A lone phenylalanine, set on a helix beside a β-strand, marks the binding site on ferrous iron transport protein A from Bacillota. The binder is a nanobody, and both chains are numbered sequentially, with no antibody numbering scheme. All structures and outcomes here are predictions of the interface and its quality, untested by experiment.

Target sequence: MTLANSVKGQTVCIAAIKHPMVRAQAIRFGISEGETVMIQEIIPAGPVIVRKKHQELAIGRKMAEDIQITLVS

Starting nanobody: QVQLQESGGGLVQAGGSLRLSCTTSGFDFIYYYDSWFRQAPGEEREFVGEIKGVSGTTRYADSVKGRFTISRDNAKNTFYLQMNSLKTEDTAVYYCARLPADDDSGPVIVRLPWGQGTQVTVSS

This is the structural model for those sequences.
């Protein structure tokens, strides 16, 4: 399951980020393996908007397809 | 960095109309969506609609389809939300955002710089 296939309102845990470039960029925003985020909005064919603590992030769909997740709730 | 400024909010009676504006400046994406969101008191911010930067294709939340229209004037770096047939349920602070679309240059992640928004109040 990837971040790109998530559903609005889910809380997910980052399970893996495959590509080193994606991982490096995600870490700059606190998105790394073991972290949890809430899925705030899914723009069809567009970005995924997540909330992590006090910030809201728009993650491009290609990047979101590289981020593997597990459902927390 | 992209700067966005909402304007045009106000008090309007149910059934009325209002047009919001969002002026953008600063860093720009090659591929992007210009989007409207809204937040009612005590609720999460919700998507209202978007216009795709290049094609001009629009998409709307089901709750506003047929009543709200998004348009863009690229020469003025401004996009608009035309709200018709307003209902009391449309009362909220409205926010605009420029969201990244897919591109091939590399991973894209941005922090959304929500502004103060513009208050729309619909009275019965």
């Amino acid at each position: 399951m990837t971040l790109a296939n998530s559903v609005k309102g889910q809380t997910v845990c980052i399970a893996a980020i495959k590509h080193p470039m994606v991982r490096a960029q995600a870490i700059r925003f606190g998105i790394s393996e073991g972290e949890t985020v809430m899925i705030q909005e899914i723009i069809p064919a567009g970005p995924v908007i997540v909330r992590k603590k006090h910030q809201e992030l728009a993650i491009g769909r290609k990047m979101a397809e590289d981020i593997q997740i597990t459902l927390v709730s | 960095q992209v700067q966005l400024q909402e304007s045009g909010g106000g008090l309007v009676q149910a059934g009325g109309s209002l047009r919001l504006s969002c002026t953008t400046s600063g860093f720009d994406f090659i591929y992007y969506y210009d989007s409207w969101f809204r937040q009612a008191p005590g609720e999460e911010r919700e998507f209202v609609g978007e216009i795709k930067g290049v094609s001009g294709t629009t998409r709307y939340a089901d709750s506003v389809k047929g009543r709200f229209t998004i348009s863009r004037d690229n020469a003025k770096n401004t996009f608009y939300l035309q709200m018709n047939s307003l209902k009391t349920e449309d009362t909220a602070v409205y926010y605009c955002a420029r969201l990244p679309a897919d591109d091939d240059s590399g991973p894209v992640i941005v922090r959304l710089p929500w502004g103060q928004g513009t208050q729309v109040t619909v009275s019965s």

In the starting model, the nanobody's CDR3 runs along that strand, with Val108, Val110 and Leu112 making backbone hydrogen bonds to target Gly60, Ala58 and Glu56, respectively. Between them, binder Ile109 and Arg111 reach the phenylalanine, Phe29. The framework also takes part: its Phe37 and Phe47 cover target Ile49 and Ile43, and its Arg45 forms a salt bridge with target Glu56. This design is the first running best.

The first candidate, Arg111→Met in CDR3, is about as likely to bind as the start, by the model. Arginine lies against target Phe29, Gln55 and Leu57 and hydrogen-bonds to Gln55. Methionine still touches Gln55 and Leu57 but gives up the ring contact and the hydrogen bond, which suggests that neither is essential. Arg111 stays.

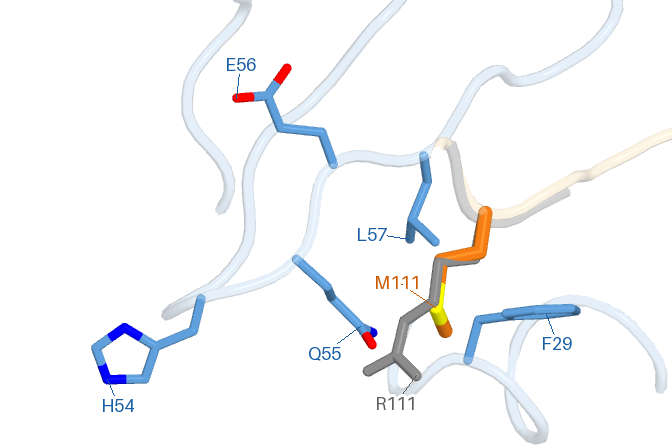
Arg111→Met near target Phe29, Gln55 and Leu57, with the old side chain gray, the new one orange and target residues blue. Here and below, any dashes link polar atoms that lie close in one sampled model; the description keeps to bonds found in a majority of the models.

Asp104→Glu, also in CDR3, performs on a par with the running best in silico. The aspartate's salt bridge to target Lys62 disappears, the longer glutamate finds no lasting partner, and binder Leu99 and Pro107 slip off target Ile43 and Gln25. The salt bridge seems dispensable, but the mutation brings no advantage and is dropped.

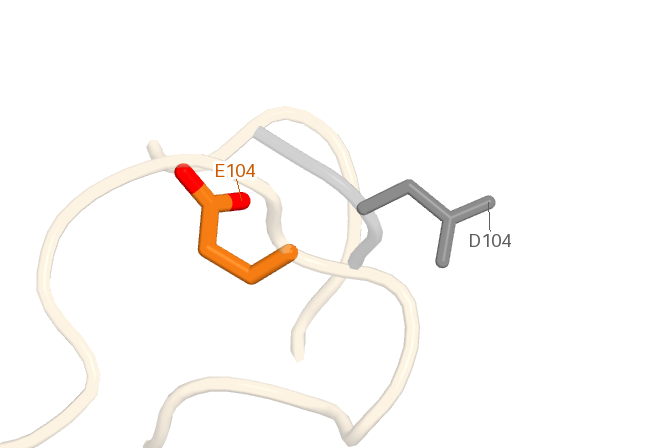
Asp104→Glu, with the old binder superposed on the new pose and no target residue near enough to draw.

Asp102→Glu is level with the running best by the score. Aspartate rests against target Arg61 and Lys62 and hydrogen-bonds to their backbone, whereas glutamate only grazes them and the nearby Ala45 and Gly46. The contacts do not explain why this looser fit costs so little. Asp102 is retained.

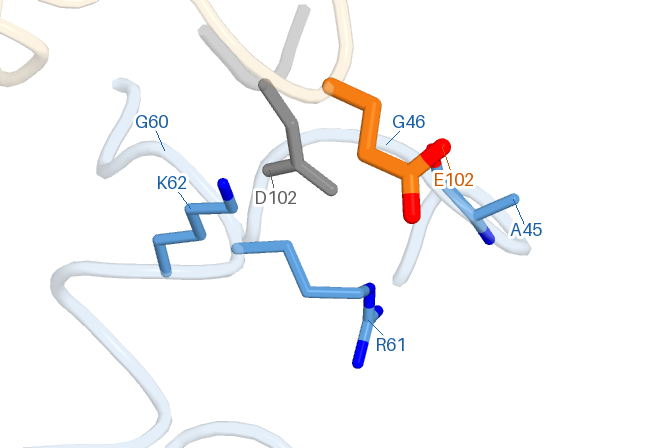
Asp102→Glu beside target Ala45, Gly46, Gly60, Arg61 and Lys62.

The next candidate pairs Arg59→Trp in CDR2 with Leu112→Tyr in CDR3, and it is far less likely to bind, by the model. Originally, the arginine touches target Pro44 and the leucine sits among target Ile49, Glu56 and Ala58. The variant cannot be placed reliably. Either aromatic ring might crowd its site, but their effects cannot be separated, and both are discarded.

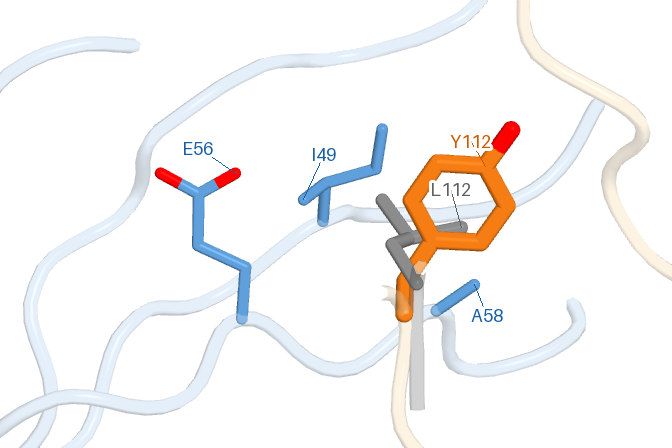
Leu112→Tyr with target Ile49, Glu56 and Ala58.

Val108→Gly outperforms the running best in silico. Glycine preserves valine's backbone hydrogen bond with target Gly60 and adds one from its backbone to Gln25 on the target helix. Binder Pro100 now reaches target Gly60 and binder Ile109 reaches Ala26, while binder Tyr33 and Arg59 lose some contact around target Pro44 to Pro47. Removing the side chain probably lets CDR3 settle closer to the helix. Gly108 is carried forward.

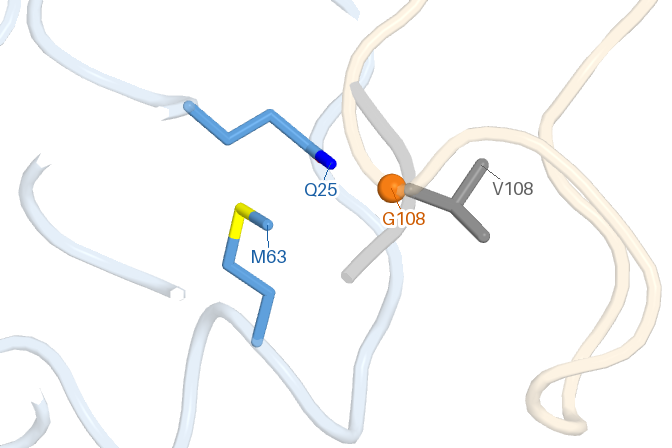
Val108→Gly with target Gln25 and Met63.

Combining Ile109→His with Arg111→Asn gives a candidate that is far inferior by the score. In the running best, Ile109 fills a hydrophobic pocket made of target Ala26, Phe29, Leu57, Ile59 and Met63, with Arg111 alongside at Phe29 and Gln55. No dependable pose emerges for the variant, which is rejected. A polar imidazole would plausibly suit that pocket poorly, though this pair alone cannot assign the blame.

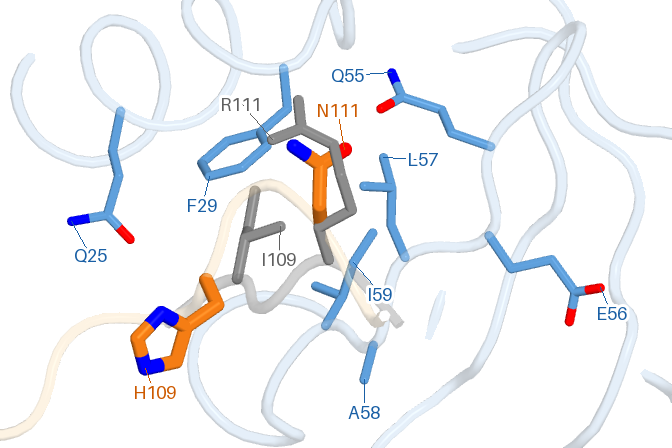
Ile109→His and Arg111→Asn overlaid on the earlier design's pose, near target Phe29, Gln55, Leu57 and Ile59.

With Val110→Asp, the nanobody underperforms badly in silico. Valine's backbone pairs with target Ala58 in the middle of the strand, and with aspartate the model no longer settles on a binding mode. Valine favors an extended backbone, whereas aspartate is a poor strand former and costly to shield from water, so either property could be responsible. Val110 remains.

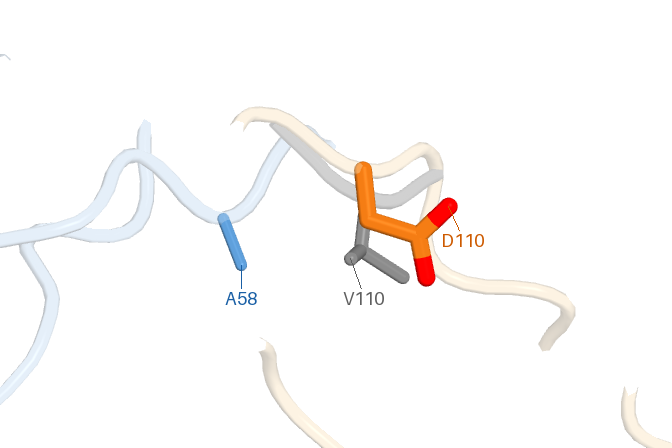
Val110→Asp opposite target Ala58.

Arg111→Asn on its own leaves the design about as likely to bind, by the model. Asparagine keeps the hydrogen bond to target Gln55 while losing arginine's contact with Phe29 and Leu57. It is not adopted, but its harmlessness points to histidine at binder position 109 as the main problem in the earlier pair.

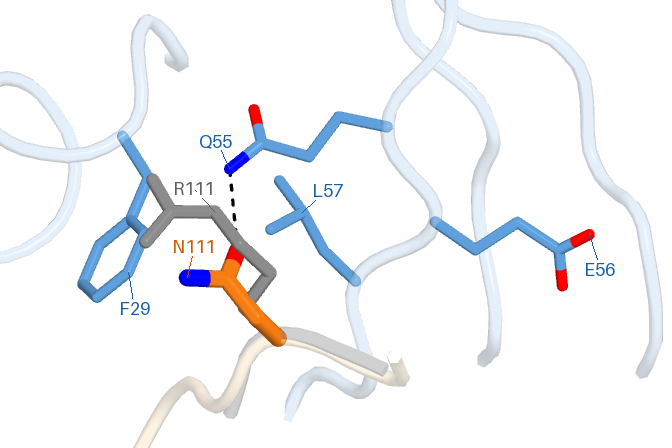
Arg111→Asn with target Phe29, Gln55, Glu56 and Leu57.

Ile109→Leu is inferior to the running best by the score. Leucine still meets target Phe29, Leu57, Ile59 and Met63 but misses Ala26. Farther off, binder Glu44 gains a salt bridge to target Lys8, and binder Phe47 loses touch with target Glu41. The pocket appears to be sensitive to branching as well as hydrophobicity, and isoleucine keeps its place.

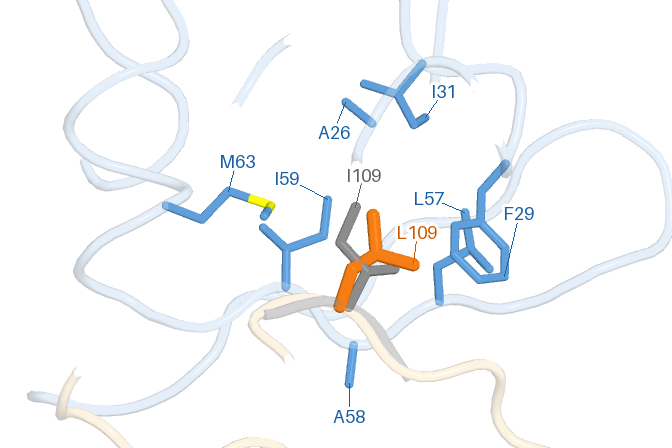
Ile109→Leu among target Ala26, Phe29, Leu57, Ile59 and Met63.

Ile109→Met together with Val110→Asp makes binding far less likely, by the model. The original residues supply the pocket contacts and the backbone bond to target Ala58, and the variant has no trustworthy placement. Aspartate already causes a large drop by itself, so this rejected candidate says little about methionine.

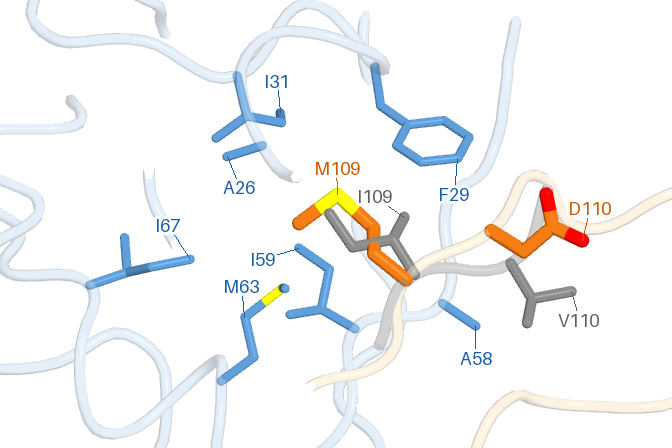
Ile109→Met and Val110→Asp near target Phe29, Ala58, Ile59 and Met63.

Asp102→Leu underperforms by a wide margin in silico. In the running best, this aspartate only brushes target Ala45, Gly46 and Pro47, so its contacts hardly explain why leucine leaves the pose uncertain. Since glutamate is tolerated in the starting design, the position may need an acidic or at least polar group near the backbone of target Arg61 and Lys62. Aspartate stays.

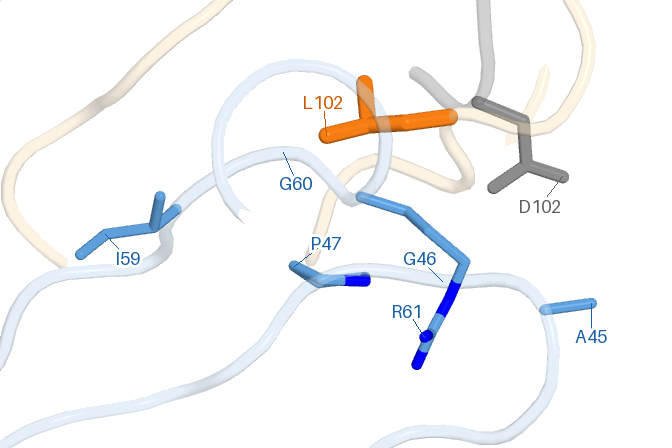
Asp102→Leu with target Ala45, Gly46, Pro47, Gly60 and Arg61.

A candidate carrying Leu99→Tyr and Pro100→Phe is much inferior by the score. Both original CDR3 residues lean on target Pro47, and the proline also meets target Ala58 and Gly60. The model cannot position the variant with confidence. There may be too little room for aromatic rings, or the loop may miss proline's rigidity. Neither mutation is kept.

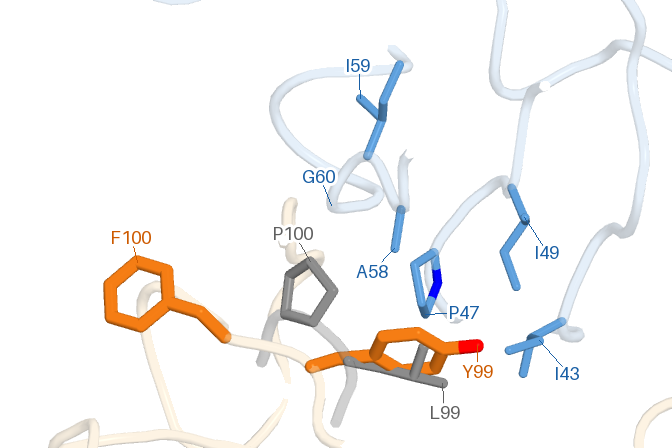
Leu99→Tyr and Pro100→Phe overlaid on the earlier design's pose, near target Pro47, Ile49, Ala58 and Gly60.

Asp28→Thr in CDR1, combined with Arg111→Pro, underperforms in silico. Binder position 28 has no persistent target contact in either form. Proline maintains contact with target Phe29 and Leu57 but loses the hydrogen bond to Gln55. Methionine loses that bond without penalty, so proline's constraint on the strand backbone is a likelier cause, although an effect of Thr28 cannot be excluded. The pair is set aside.

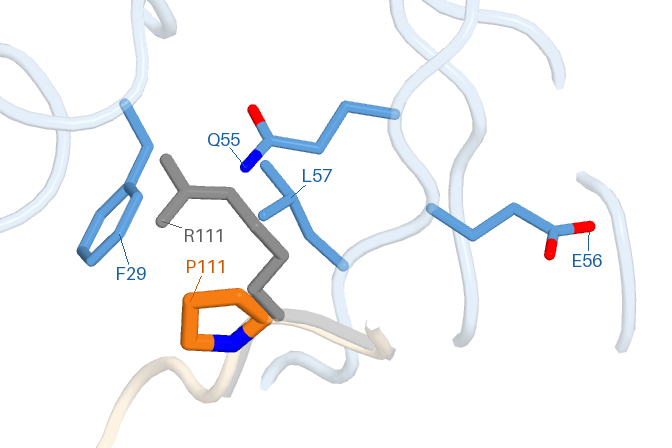
Arg111→Pro with target Phe29, Gln55, Glu56 and Leu57.

Pro100→Trp with Asp104→Gln is far inferior by the score. Proline fits against target Pro47, Ala58 and Gly60, and aspartate forms a salt bridge with target Lys62, but the variant has no well-defined pose and is dropped. Losing that salt bridge costs nothing with Glu104, so suspicion falls on the bulky tryptophan, though no candidate tests it alone.

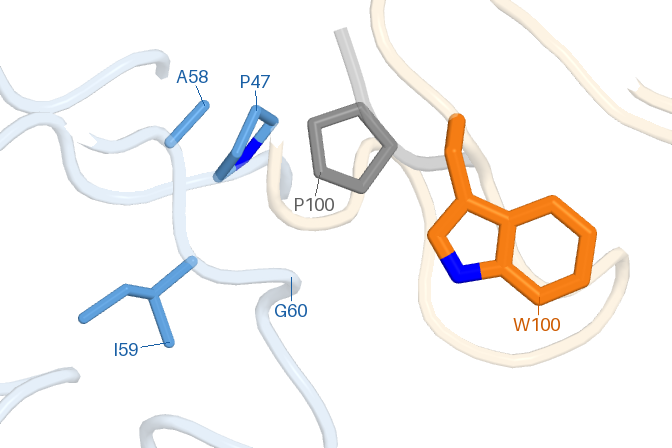
Pro100→Trp overlaid on the earlier design's pose, near target Pro47, Ala58, Ile59 and Gly60.

Val54→Ser in CDR2 makes the nanobody more likely to bind, by the model. Neither residue holds a steady contact with the target, so the benefit is presumably indirect. Elsewhere, binder Tyr33 regains target Pro47, binder Phe47 adds a backbone hydrogen bond to target Glu41, and binder Leu99 meets target Ile49, while binder Pro100 leaves Pro47. Ser54 joins Gly108 in the running best.

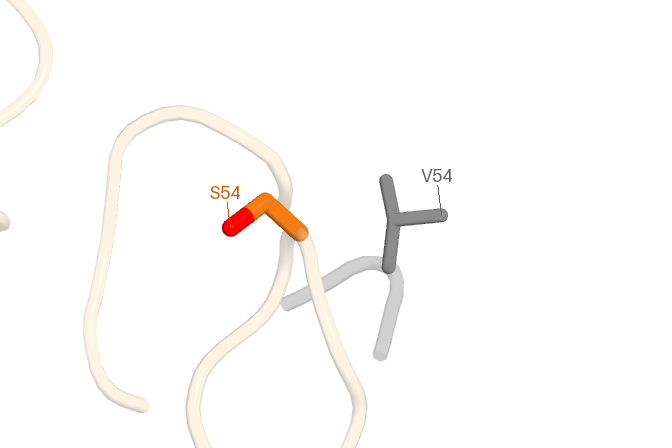
Val54→Ser, with no target residue near enough to draw.

Leu112→Ile underperforms the running best in silico. Like leucine, isoleucine touches target Ile49, Glu56 and Ala58 and pairs with the backbone of Glu56, so the local contacts do not explain the drop. The pose seems to shift: binder Tyr33 gains target Ala45 and Gly46, but binder Phe47 loses its hydrogen bond to target Glu41, and binder Leu99 and Pro100 part from target Ile49 and Gly60. The candidate is not adopted.

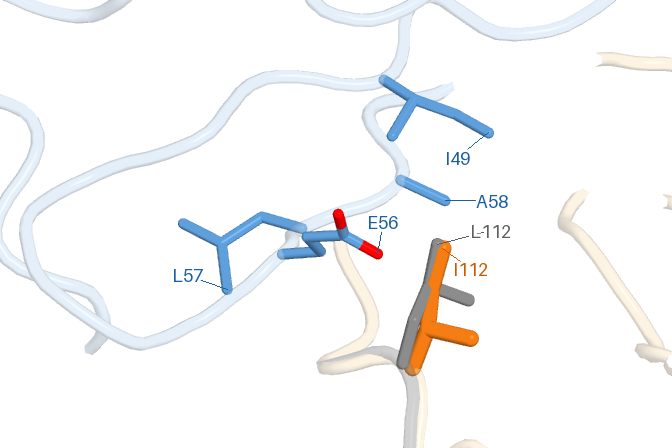
Leu112→Ile with target Ile49, Glu56, Leu57 and Ala58.

Ser105→Gly in CDR3, together with Leu112→Ile, is superior by the score. Binder position 105 has no lasting target contact before or after, while Ile112 trades packing against target Glu56 for Leu57 and keeps its backbone bond. Binder Asp102 adds contact with target Gly60 and a hydrogen bond to the backbone of Met63. Binder Asp103 meets target Lys62 as Asp104 gives up its salt bridge, and binder Ile109 leaves target Ala26. Because Ile112 alone is unfavorable, the gain appears to depend on Gly105, perhaps through a more flexible loop. Both mutations are carried forward.

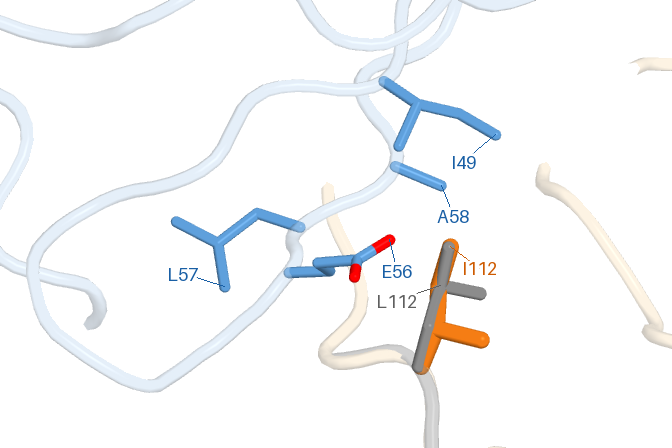
Leu112→Ile in the double mutant, beside target Ile49, Glu56, Leu57 and Ala58.

Gly108→Leu leaves the nanobody less likely to bind, by the model. Leucine keeps the backbone bond with target Gly60 and presses against Gln25 and Met63, but loses glycine's hydrogen bond to Gln25. Binder Asp102 and Asp103 also lose their links to target Met63 and Lys62, respectively. With both valine and leucine trailing glycine, a bulky side chain here probably holds the loop away from the target. Gly108 stays.

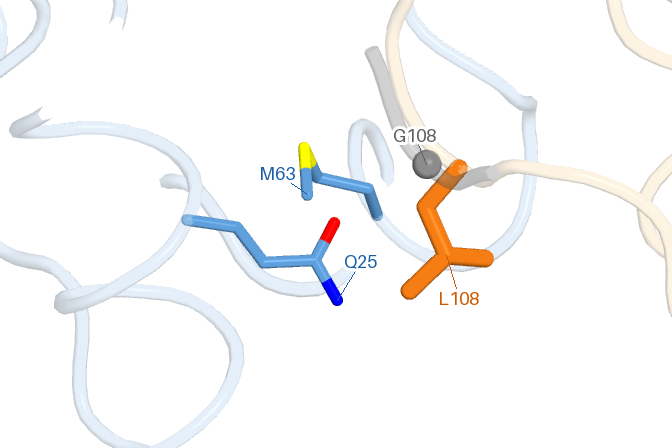
Gly108→Leu with target Gln25 and Met63.

The best design overall carries Val54→Ser, Ser105→Gly, Val108→Gly and Leu112→Ile. It far outperforms the start in silico, and its interface is predicted with confidence.

Final nanobody: QVQLQESGGGLVQAGGSLRLSCTTSGFDFIYYYDSWFRQAPGEEREFVGEIKGSSGTTRYADSVKGRFTISRDNAKNTFYLQMNSLKTEDTAVYYCARLPADDDGGPGIVRIPWGQGTQVTVSS

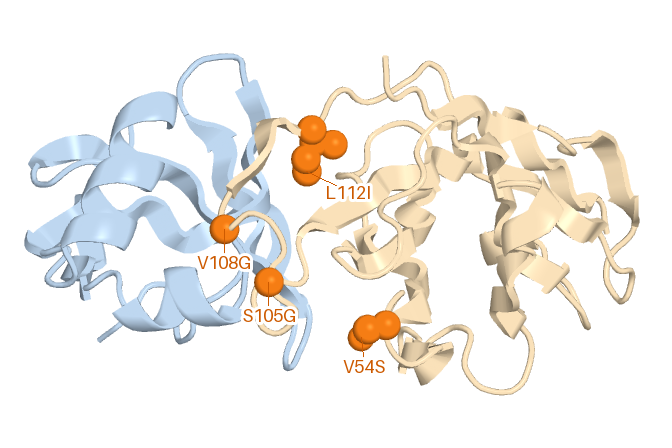
The whole final complex, with the target pale blue, the binder pale orange and the side chains that differ from the start as orange spheres.

For this target, the predictions favor a CDR3 strand whose positions 108, 110 and 112 pair with the backbone of target Gly60, Ala58 and Glu56. Along it they prefer glycine at 108, isoleucine at 109 in the pocket beside target Phe29, valine at 110, and an aliphatic residue at 112, where isoleucine does well only alongside Gly105. Binder position 111 accepts arginine, methionine or asparagine. The preceding loop fares best with compact Pro100 and an acidic residue at 102 facing the backbone of target Arg61 to Met63, and Ser54 in CDR2 seems to help indirectly. Framework Phe37, Arg45, Phe47 and Trp114, never varied, complete the modelled interface. The predictions argue against bulk at binder position 108, leucine or histidine at 109, aspartate at 110 and leucine at 102 and, on the weaker evidence of paired mutations, against proline at 111 and aromatic rings at 59, 99, 100 and 112.